# Antibody Fv swaps against a HicB family antitoxin

The target is a type II toxin-antitoxin system HicB family antitoxin from Bacillota.

Target sequence: MRYRKYIGTVEFSGEDNCFFGKVIGIKSLLSYEGKFMEDLKKDFQCVVDDYLEDCKERGVTPEQPYNEFLDV

Starting Fv, numbered sequentially along each chain: VH: EVQLVESGAEVKKPGSSVKVSCKASGDTFSTSIFSWVRQAPGQGLEWMGGIIVKRDYTNYAQKFQGRVTITADESTSTAYMELSSLRSEDTAVYYCARLENIGKSEYFLIYGMGVWGQGTTVTVSS VL: QSALTQPASVSGSLGQSVTISCTGSSSNKRRSRRYSWYQQHPGKAPNLMIYDTKRYSGVSNRFSGSKSGNTASLTISGLQAEDEADYYCSSHFSFHSTVFGGGTKLTVL

The predicted pose of the binder on its target:
């Protein structure tokens, strides 16, 4: 999944019966979850938006994905 | 199971620094996320910052940017918080805490500090 | 000031229920915001009670958490004398960023 230049993984937990993932290519730990794929996508976008707003509020430059695996 | 044991009470002069240690038991230190929280006498809880040990990544509350340094030493399973340029208003109990992750079925679902150190009293007096 | 607003105090009688509120900024529309609740007795470290809307391990079922919009709520039913403590909400949107509310003193009458 891609949103505002950030890339997120998509995984499924059989134990929790839900989708989950994390943003890759950054040091910060940004995770998200959803029962359905649509919920997962919404949560991913919210987590990215919240991260960018937190960085702004703290006066910190957001980390940029520097991973050349974007096309893989 | 994790227990957090903090270093002993400290009395400091204004302008000096303090470094509080937090030794974690168990073998999950490298995958742990620690926070430091302080509480001035009669006041509420105040988050200072945290560290993702595996990533060597720190995030500090804006109020403490430039005065606080949080580090971890995997060889001793110990997290550290150092606060510099101490003032009398820095007199507080300093807690270390670990964010909980309840197994694989609930990983990334928990945003709570389930394990706390006993607290370290730091007194700053002139 | 704290970005999370709690009442300074609440009270309730033995056996009754109380609810403590925790409200984030009205300009904060983050759907991923997760809230936790801590109980603190005098001279002791805080104890995690609720994470998001779920009880932490070993916490009595008299404690329940809920969330609506930017407001989280802690409800304590069947009040007992030992419930008299300070209660703090916190919010996370990542594992390393936390904000605490100002705290609520619960008095059991």
């Amino acid at each position: 999944m891609r949103y505002r230049k950030y890339i997120g993984t998509v995984e499924f937990s059989g134990e929790d019966n839900c989708f989950f993932g994390k943003v890759i290519g950054i040091k910060s730990l940004l995770s998200y979850e959803g029962k359905f794929m649509e919920d997962l996508k919404k949560d991913f976008q919210c987590v990215v938006d919240d991260y960018l707003e937190d960085c702004k509020e703290r006066g910190v430059t957001p980390e940029q994905p520097y991973n050349e695996f974007l096309d893989v | 199971e994790v227990q957090l044991v903090e270093s002993g009470a400290e009395v400091k002069k204004p302008g000096s620094s303090v470094k509080v240690s937090c030794k974690a038991s168990g073998d999950t230190f490298s995958t742990s996320i620690f926070s430091w929280v302080r509480q001035a006498p009669g006041q509420g809880l105040e988050w200072m910052g945290g560290i993702i040990v595996k990533r060597d990544y720190t995030n500090y509350a804006q109020k403490f940017q430039g005065r606080v340094t949080i580090t971890a030493d995997e060889s001793t399973s110990t997290a550290y918080m150092e606060l510099s340029s101490l003032r009398s208003e820095d007199t507080a109990v300093y807690y270390c805490a670990r964010l909980e992750n309840i197994g694989k079925s609930e990983y990334f679902l928990i945003y709570g500090m389930g394990v706390w150190g006993q607290g370290t009293t730091v007194t700053v007096s002139s | 000031q704290s970005a999370l607003t709690q009442p300074a105090s609440v009270s309730g009688s033995l056996g009754q229920s109380v609810t403590i509120s925790c409200t984030g900024s009205s300009s904060n529309k983050r759907r991923s915001r997760r809230y936790s609740w801590y109980q603190q007795h005098p001279g002791k470290a805080p104890n995690l009670m609720i994470y998001d809307t779920k009880r932490y391990s070993g916490v009595s079922n008299r404690f329940s958490g809920s969330k609506s919009g930017n407001t989280a709520s802690l409800t304590i039913s069947g009040l007992q004398a030992e419930d008299e403590a300070d209660y703090y909400c916190s919010s996370h949107f990542s594992f390393h960023s936390t904000v605490f509310g100002g705290g609520t003193k619960l008095t059991v009458l």

All structures here are predicted, and every change in binding is computed from them rather than measured.

## Candidate 1: lysine in place of light Arg31, asparagine in place of light Phe95, arginine in place of light Ser97

These swaps are predicted to boost binding over the start. Light Phe95 only grazes target Leu29, whereas asparagine hydrogen-bonds to that residue's backbone and to target Ser28. Light Arg97 forms a salt bridge with target Asp54, which serine hardly reaches, and light Lys31 makes no lasting contact. The new polar pairings plausibly help, though the pose also shifts. This becomes the running best.

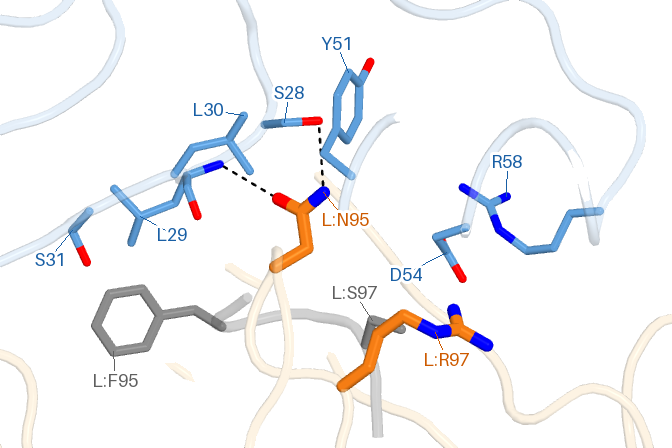
Light Asn95 and Arg97 near target Ser28, Leu29 and Asp54, with old side chains gray, new ones orange and target residues blue. In every panel, a dashed line is a polar contact in that particular model; some don't hold up in repeat predictions, and the text doesn't count them.

## Candidate 2: glutamate in place of heavy Tyr107, arginine in place of heavy Ile110

The pair scores above the running best and is carried forward. Heavy Tyr107 rests against target Phe20 and Lys22; glutamate gives up the ring contact but salt-bridges to the lysine. Heavy Arg110 pairs with target Glu33, where isoleucine had no stable partner. Matching the opposite charges on these target strands probably helps.

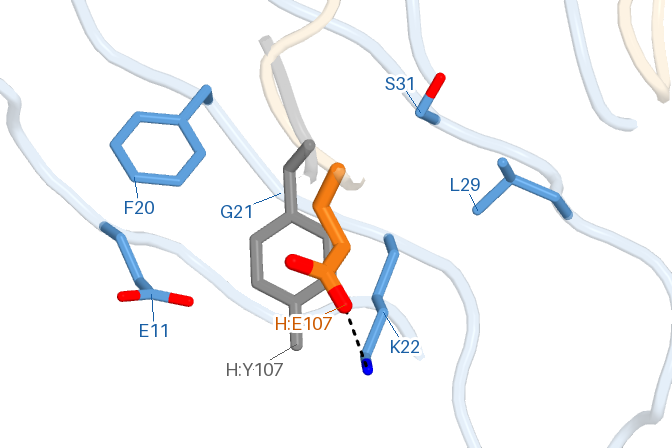
Glutamate in place of heavy Tyr107, beside target Phe20 and Lys22.

## Candidate 3: tryptophan in place of light Lys31, asparagine in place of light Arg34

This candidate is predicted to bind far worse. Light Arg34 lies against target Glu33 and salt-bridges to Asp43, and the shorter, neutral asparagine does neither. Light Trp31 finds no partner in return. Removing positive charge near acidic target residues is a likely cost.

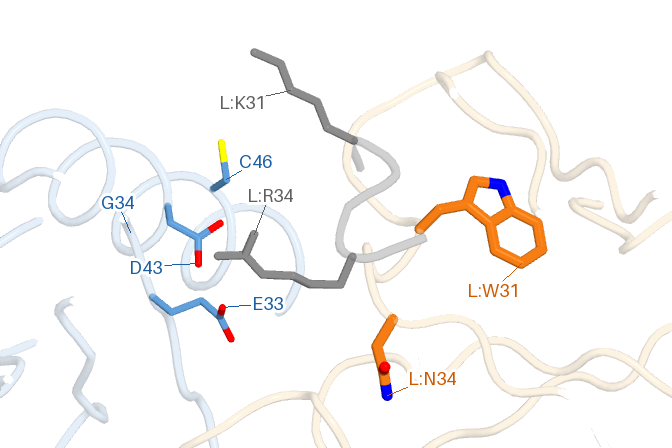
Light Asn34 and Trp31, with target Glu33, Asp43 and Cys46.

## Candidate 4: asparagine in place of heavy Leu109, tyrosine in place of light Arg30

The combination is computed to be strongly unfavorable. Light Arg30 forms salt bridges with Asp50, Asp54 and Glu57 on the target helix; tyrosine lies against that helix but cannot complement its charge. Heavy Asn109 merely brushes target Ser31, and heavy Arg110 loses target Glu33. The lost charge pairs seem to outweigh the new packing.

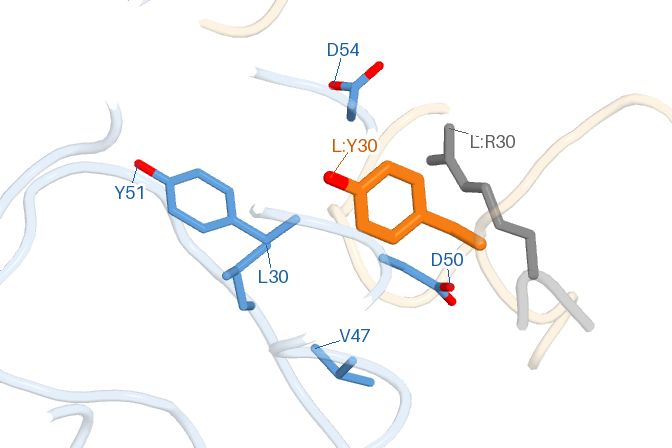
Tyrosine in place of light Arg30 near target Asp50, Tyr51 and Asp54, with the old binder overlaid on the new pose.

## Candidate 5: glutamine in place of heavy Tyr57, arginine in place of light Lys29, leucine in place of light Ser94

Together these are predicted to diminish binding sharply. Light Ser94 hydrogen-bonds to target Asp50 and touches Tyr51, and leucine keeps neither contact. Light Arg29 gains a bridge to target Asp50 as light Arg30 loses its own. Heavy Gln57 bonds to the backbone of target Leu29, apparently too little to compensate.

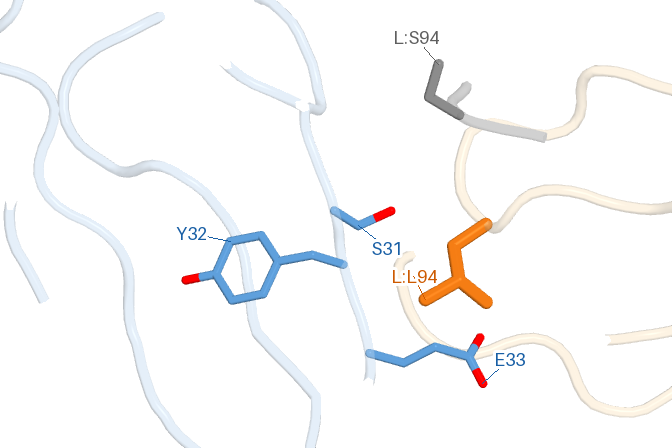
Leucine in place of light Ser94 near target Ser31, Tyr32 and Glu33, with the old binder overlaid.

## Candidate 6: serine in place of heavy Glu107, phenylalanine in place of heavy Tyr111, threonine in place of light Arg97

The result scores below the running best. Heavy Ser107 trades the salt bridge with target Lys22 for a hydrogen bond to Glu11, and light Thr97 cannot bridge to target Asp54. Lacking a hydroxyl, heavy Phe111 loses the bond to target Ser31 and leans on Leu29. Any of these losses could contribute.

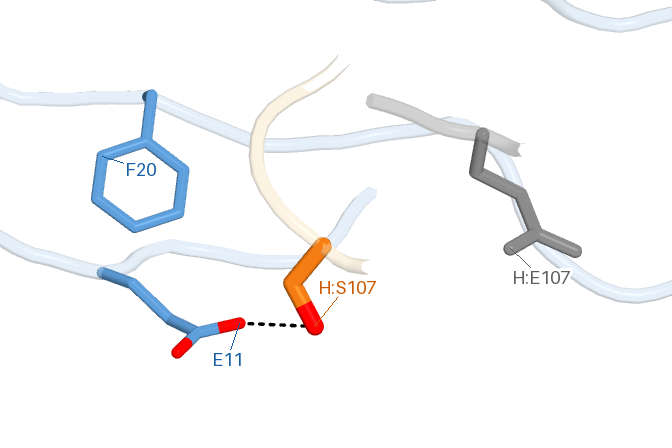
Serine in place of heavy Glu107 near target Glu11 and Phe20, with the old binder overlaid.

## Candidate 7: isoleucine in place of both heavy Gly103 and heavy Glu107, tyrosine in place of light Arg30

This set is predicted to be highly deleterious. Heavy Ile103 gains contact with target Phe20, but heavy Ile107 forfeits the bridge to target Lys22, and light Tyr30 leaves the acidic helix unengaged. Heavy Phe108 also slips off target Ser13, Asp16 and Cys18. Added hydrophobic contact seems a poor exchange here.

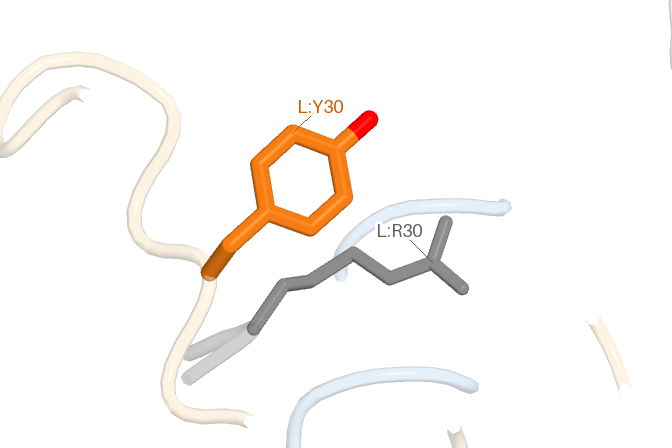
Tyrosine in place of light Arg30, with the old binder overlaid and no target residue near enough to draw.

## Candidate 8: leucine in place of heavy Ile33, tyrosine in place of heavy Phe108

The pair scores far below the running best. Heavy Phe108 nestles among target Ser13, Asp16, Cys18, Phe20 and Glu33. Tyrosine instead lies along target Phe20 to Lys22 and hydrogen-bonds to Glu11, suggesting that its hydroxyl fits the original site poorly. Heavy Leu33 loses only a faint contact with target Leu29.

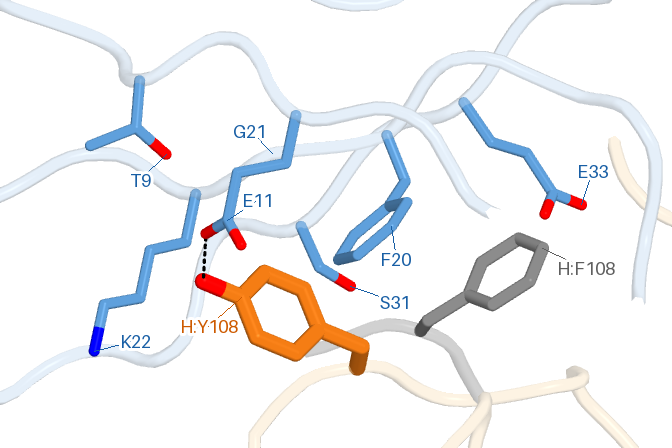
Tyrosine in place of heavy Phe108, with target Glu11, Phe20 and Lys22.

## Candidate 9: valine in place of heavy Glu107, histidine in place of light Arg30, phenylalanine in place of light Ser94

These swaps are computed to be unfavorable. Light Phe94 spreads over target Leu30, Asp50, Tyr51 and Asp54 but drops serine's hydrogen bonding. Light His30 only skims the acidic helix, and heavy Val107 touches target Phe20 and Lys22 without a charge pair. Broader packing again appears not to repay the polar losses.

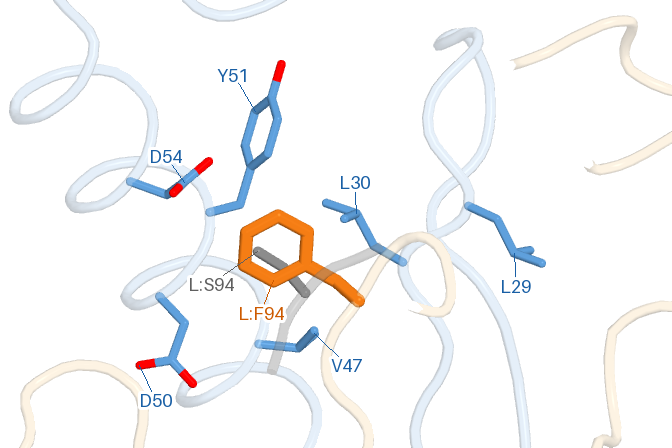
Phenylalanine in place of light Ser94, with target Leu30, Asp50 and Tyr51.

## Candidate 10: phenylalanine in place of heavy Leu109, aspartate in place of light Asn95, tryptophan in place of light Arg97

The design is predicted to bind worse. Light Asp95 keeps the main-chain pairing with target Leu29 but loses asparagine's other hydrogen bonds, plausibly because a carboxylate cannot donate them. Light Trp97 rests on target Arg58 and surrenders the Asp54 bridge. Heavy Phe109 adds contact with target Leu29.

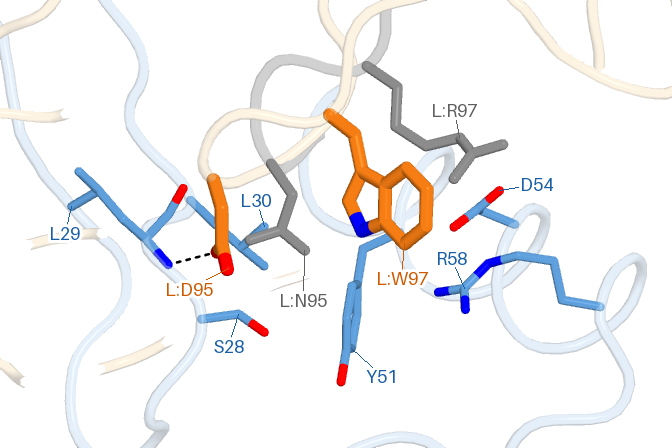
Light Asp95 and Trp97, with target Ser28, Leu29, Asp54 and Arg58.

## Candidate 11: aspartate in place of heavy Leu109, lysine in place of light Arg97

This pair is predicted to diminish binding. Heavy Asp109 bridges to target Lys22 while heavy Glu107 lets go of it, so the interaction just moves. Light Lys97 keeps the bridge to target Asp54 without arginine's packing, and light Arg30 loses its bridge there. A looser hold on the helix may explain the drop.

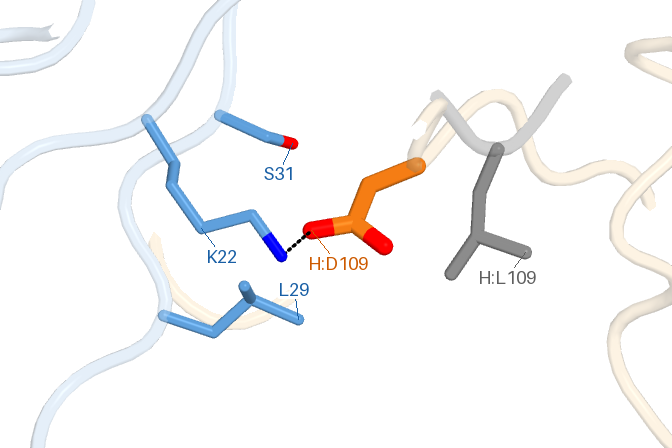
Aspartate in place of heavy Leu109, with target Lys22, Leu29 and Ser31.

## Candidate 12: serine in place of heavy Tyr57, tyrosine in place of light Arg30, histidine in place of light Ser94

The predicted effect is deleterious. Light Tyr30 retains none of arginine's helix contacts. Light His94 sits against target Leu30, Asp50 and Tyr51 without serine's hydrogen bonds, and heavy Ser57 touches target Lys27 instead of Ser28. The acidic helix is left with fewer polar partners, a probable cost.

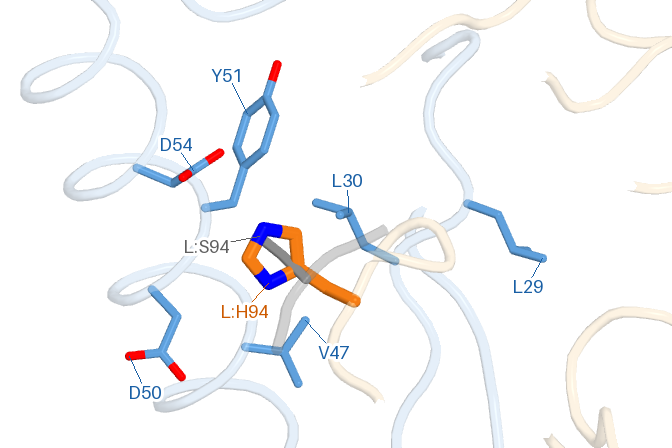
Histidine in place of light Ser94, with target Leu30, Asp50 and Tyr51.

## Candidate 13: aspartate in place of heavy Gly103, lysine in place of both heavy Arg110 and light Arg33

This candidate scores far below the running best. Light Arg33 engages target Asp43, Val47 and the Ser31 backbone, and lysine holds none of them. Heavy Lys110 loses the bridge to target Glu33, heavy Asp103 finds no partner, and the pose shifts. Arginine's broad, hydrogen-bonding guanidinium group may matter beyond its charge.

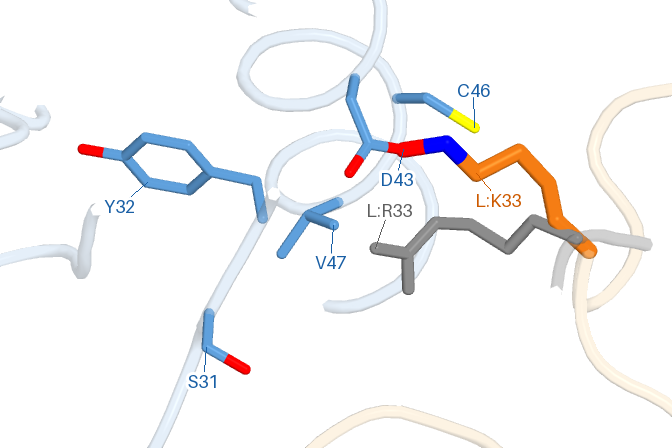
Lysine in place of light Arg33, with target Ser31, Asp43 and Val47.

## Candidate 14: serine in place of heavy Gly103, valine in place of heavy Phe108, aspartate in place of light Thr53

The combination is predicted to be beneficial and replaces candidate 2 as the running best. Heavy Val108 keeps phenylalanine's contacts with target Asp16, Cys18, Phe20 and Glu33. Heavy Ser103 only brushes target Asp16, but heavy Lys104 and Ser105 now hydrogen-bond to it through their backbones. CDR-H3 may be settling closer to this target loop, offsetting the lost bridge between heavy Glu107 and target Lys22. Light Asp53 stays out of contact.

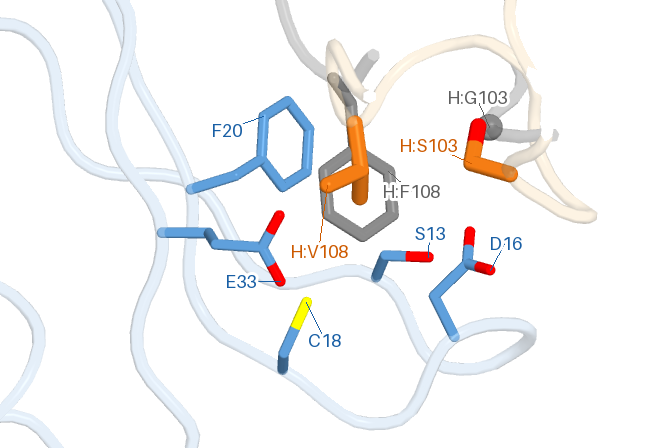
Heavy Val108 and Ser103, with target Asp16, Cys18, Phe20 and Glu33.

## Candidate 15: threonine in place of heavy Ile52, glutamine in place of heavy Arg110, lysine in place of light Arg30

These changes are computed to be unfavorable. Neutral heavy Gln110 loses the bridges to target Asp16 and Glu33, and heavy Thr52 leaves target Leu29. Light Lys30 lands on target Phe20 instead of the helix. The Fv adopts a different pose, so local explanations are uncertain.

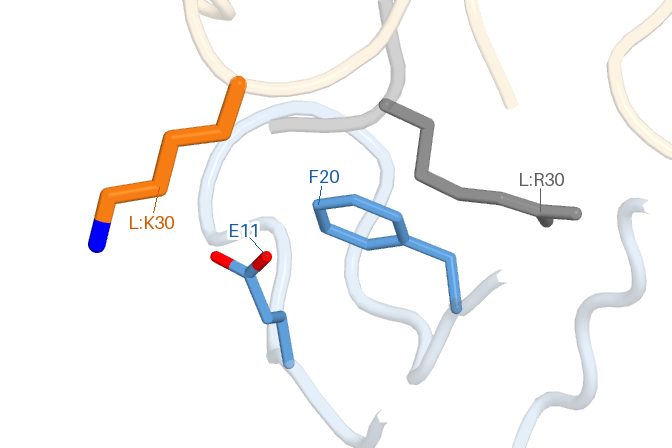
Lysine in place of light Arg30 near target Glu11 and Phe20, with the old binder overlaid.

## Candidate 16: arginine in place of heavy Ser103, isoleucine in place of light Arg30, tryptophan in place of light Asn95

This design is predicted to bind much worse. In a shifted pose, nonpolar light Ile30 abandons the acidic helix, and light Trp95 loses target Ser28 while staying on Leu29. Heavy Arg103 gains a bridge to target Glu33, but heavy Arg110 loses its bridge to target Asp16, so the added charge probably buys little.

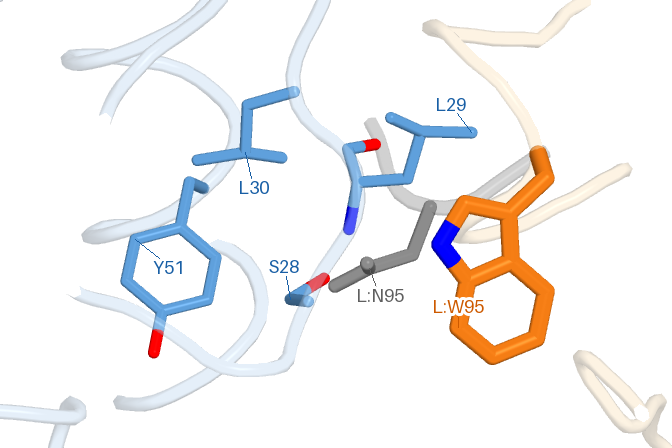
Tryptophan in place of light Asn95, with target Ser28, Leu29 and Tyr51.

## Candidate 17: lysine in place of both heavy Ser103 and light Arg30, arginine in place of heavy Lys104

The swaps are predicted to diminish binding greatly. The pose shifts, and light Lys30 holds no target residue despite its charge. Heavy Lys103 reaches target Phe20, while heavy Arg104 and Ser105 disengage from target Glu15 and Asp16. Losing contacts on both helix and loop is the likely cause.

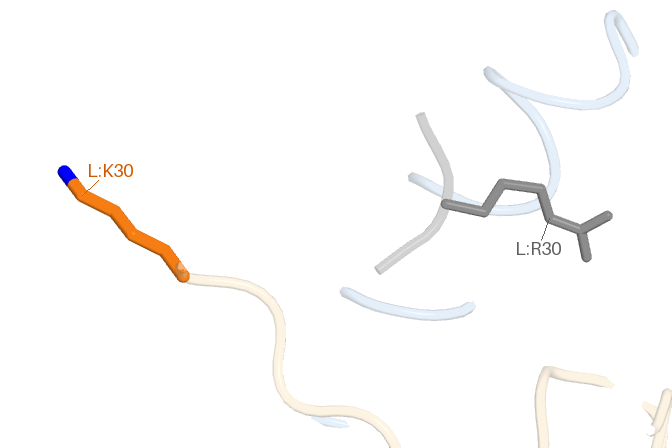
Lysine in place of light Arg30, with the old binder overlaid and no target residue within drawing range.

## Candidate 18: threonine in place of light Lys54, aspartate in place of light His96

This pair is computed to be favorable and is kept. Light His96 leans on target Leu29, whereas aspartate hydrogen-bonds to target Ser28, whose hydroxyl suits a carboxylate. Elsewhere, light Lys31 gains a bridge to target Glu57, and heavy Arg55 bonds to the target Ile26 backbone. Light position 54 has no stable contact before or after, so contacts do not explain any part it plays.

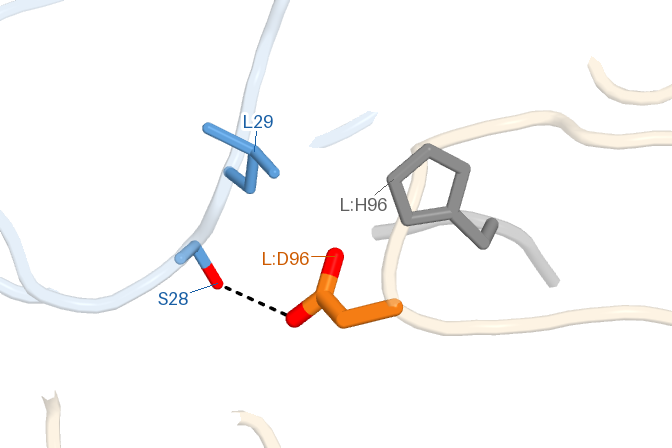
Aspartate in place of light His96, with target Ser28 and Leu29.

## The overall best design

Candidate 18, which also carries the swaps of candidates 1, 2 and 14, scores far above the start and has a confidently predicted interface.

Final sequence: VH: EVQLVESGAEVKKPGSSVKVSCKASGDTFSTSIFSWVRQAPGQGLEWMGGIIVKRDYTNYAQKFQGRVTITADESTSTAYMELSSLRSEDTAVYYCARLENISKSEEVLRYGMGVWGQGTTVTVSS VL: QSALTQPASVSGSLGQSVTISCTGSSSNKRKSRRYSWYQQHPGKAPNLMIYDDTRYSGVSNRFSGSKSGNTASLTISGLQAEDEADYYCSSHFSNDRTVFGGGTKLTVL

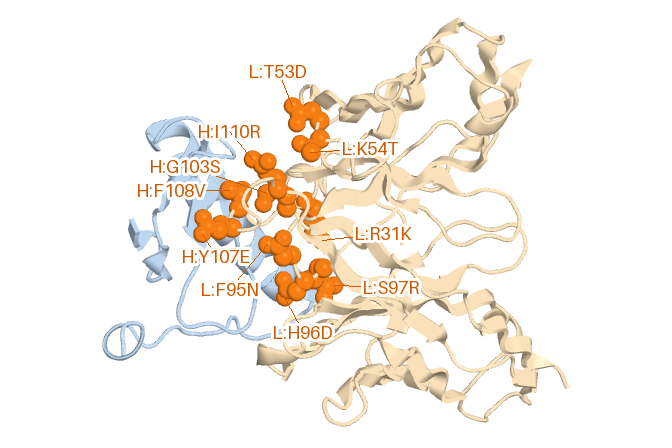
The whole complex, with the target pale blue, the binder pale orange and side chains that differ from the start as orange spheres.

## What this target wants from a binder

Every swap comes bundled with others, so preferences at single positions are inferences.

Along the target's acidic helix, from Asp43 to Glu57, the predictions favor basic side chains: light Arg30, Lys31, Arg33, Arg34 and Arg97. Every candidate that replaces light Arg30 scores lower, even with lysine.

At target Ile26 to Ser31, they favor hydrogen-bonding partners: heavy Arg55, light Asn95 and light Asp96. Around target Asp16, Phe20 and Glu33, they favor compact, nonpolar heavy Val108, salt bridges from heavy Arg110, and backbone bonds from heavy Lys104 and Ser105.

The predictions argue against replacing salt-bridging arginines, putting bulky side chains at light 94, and placing tyrosine at heavy 108. They generally disfavor extra packing gained at the expense of polar contacts.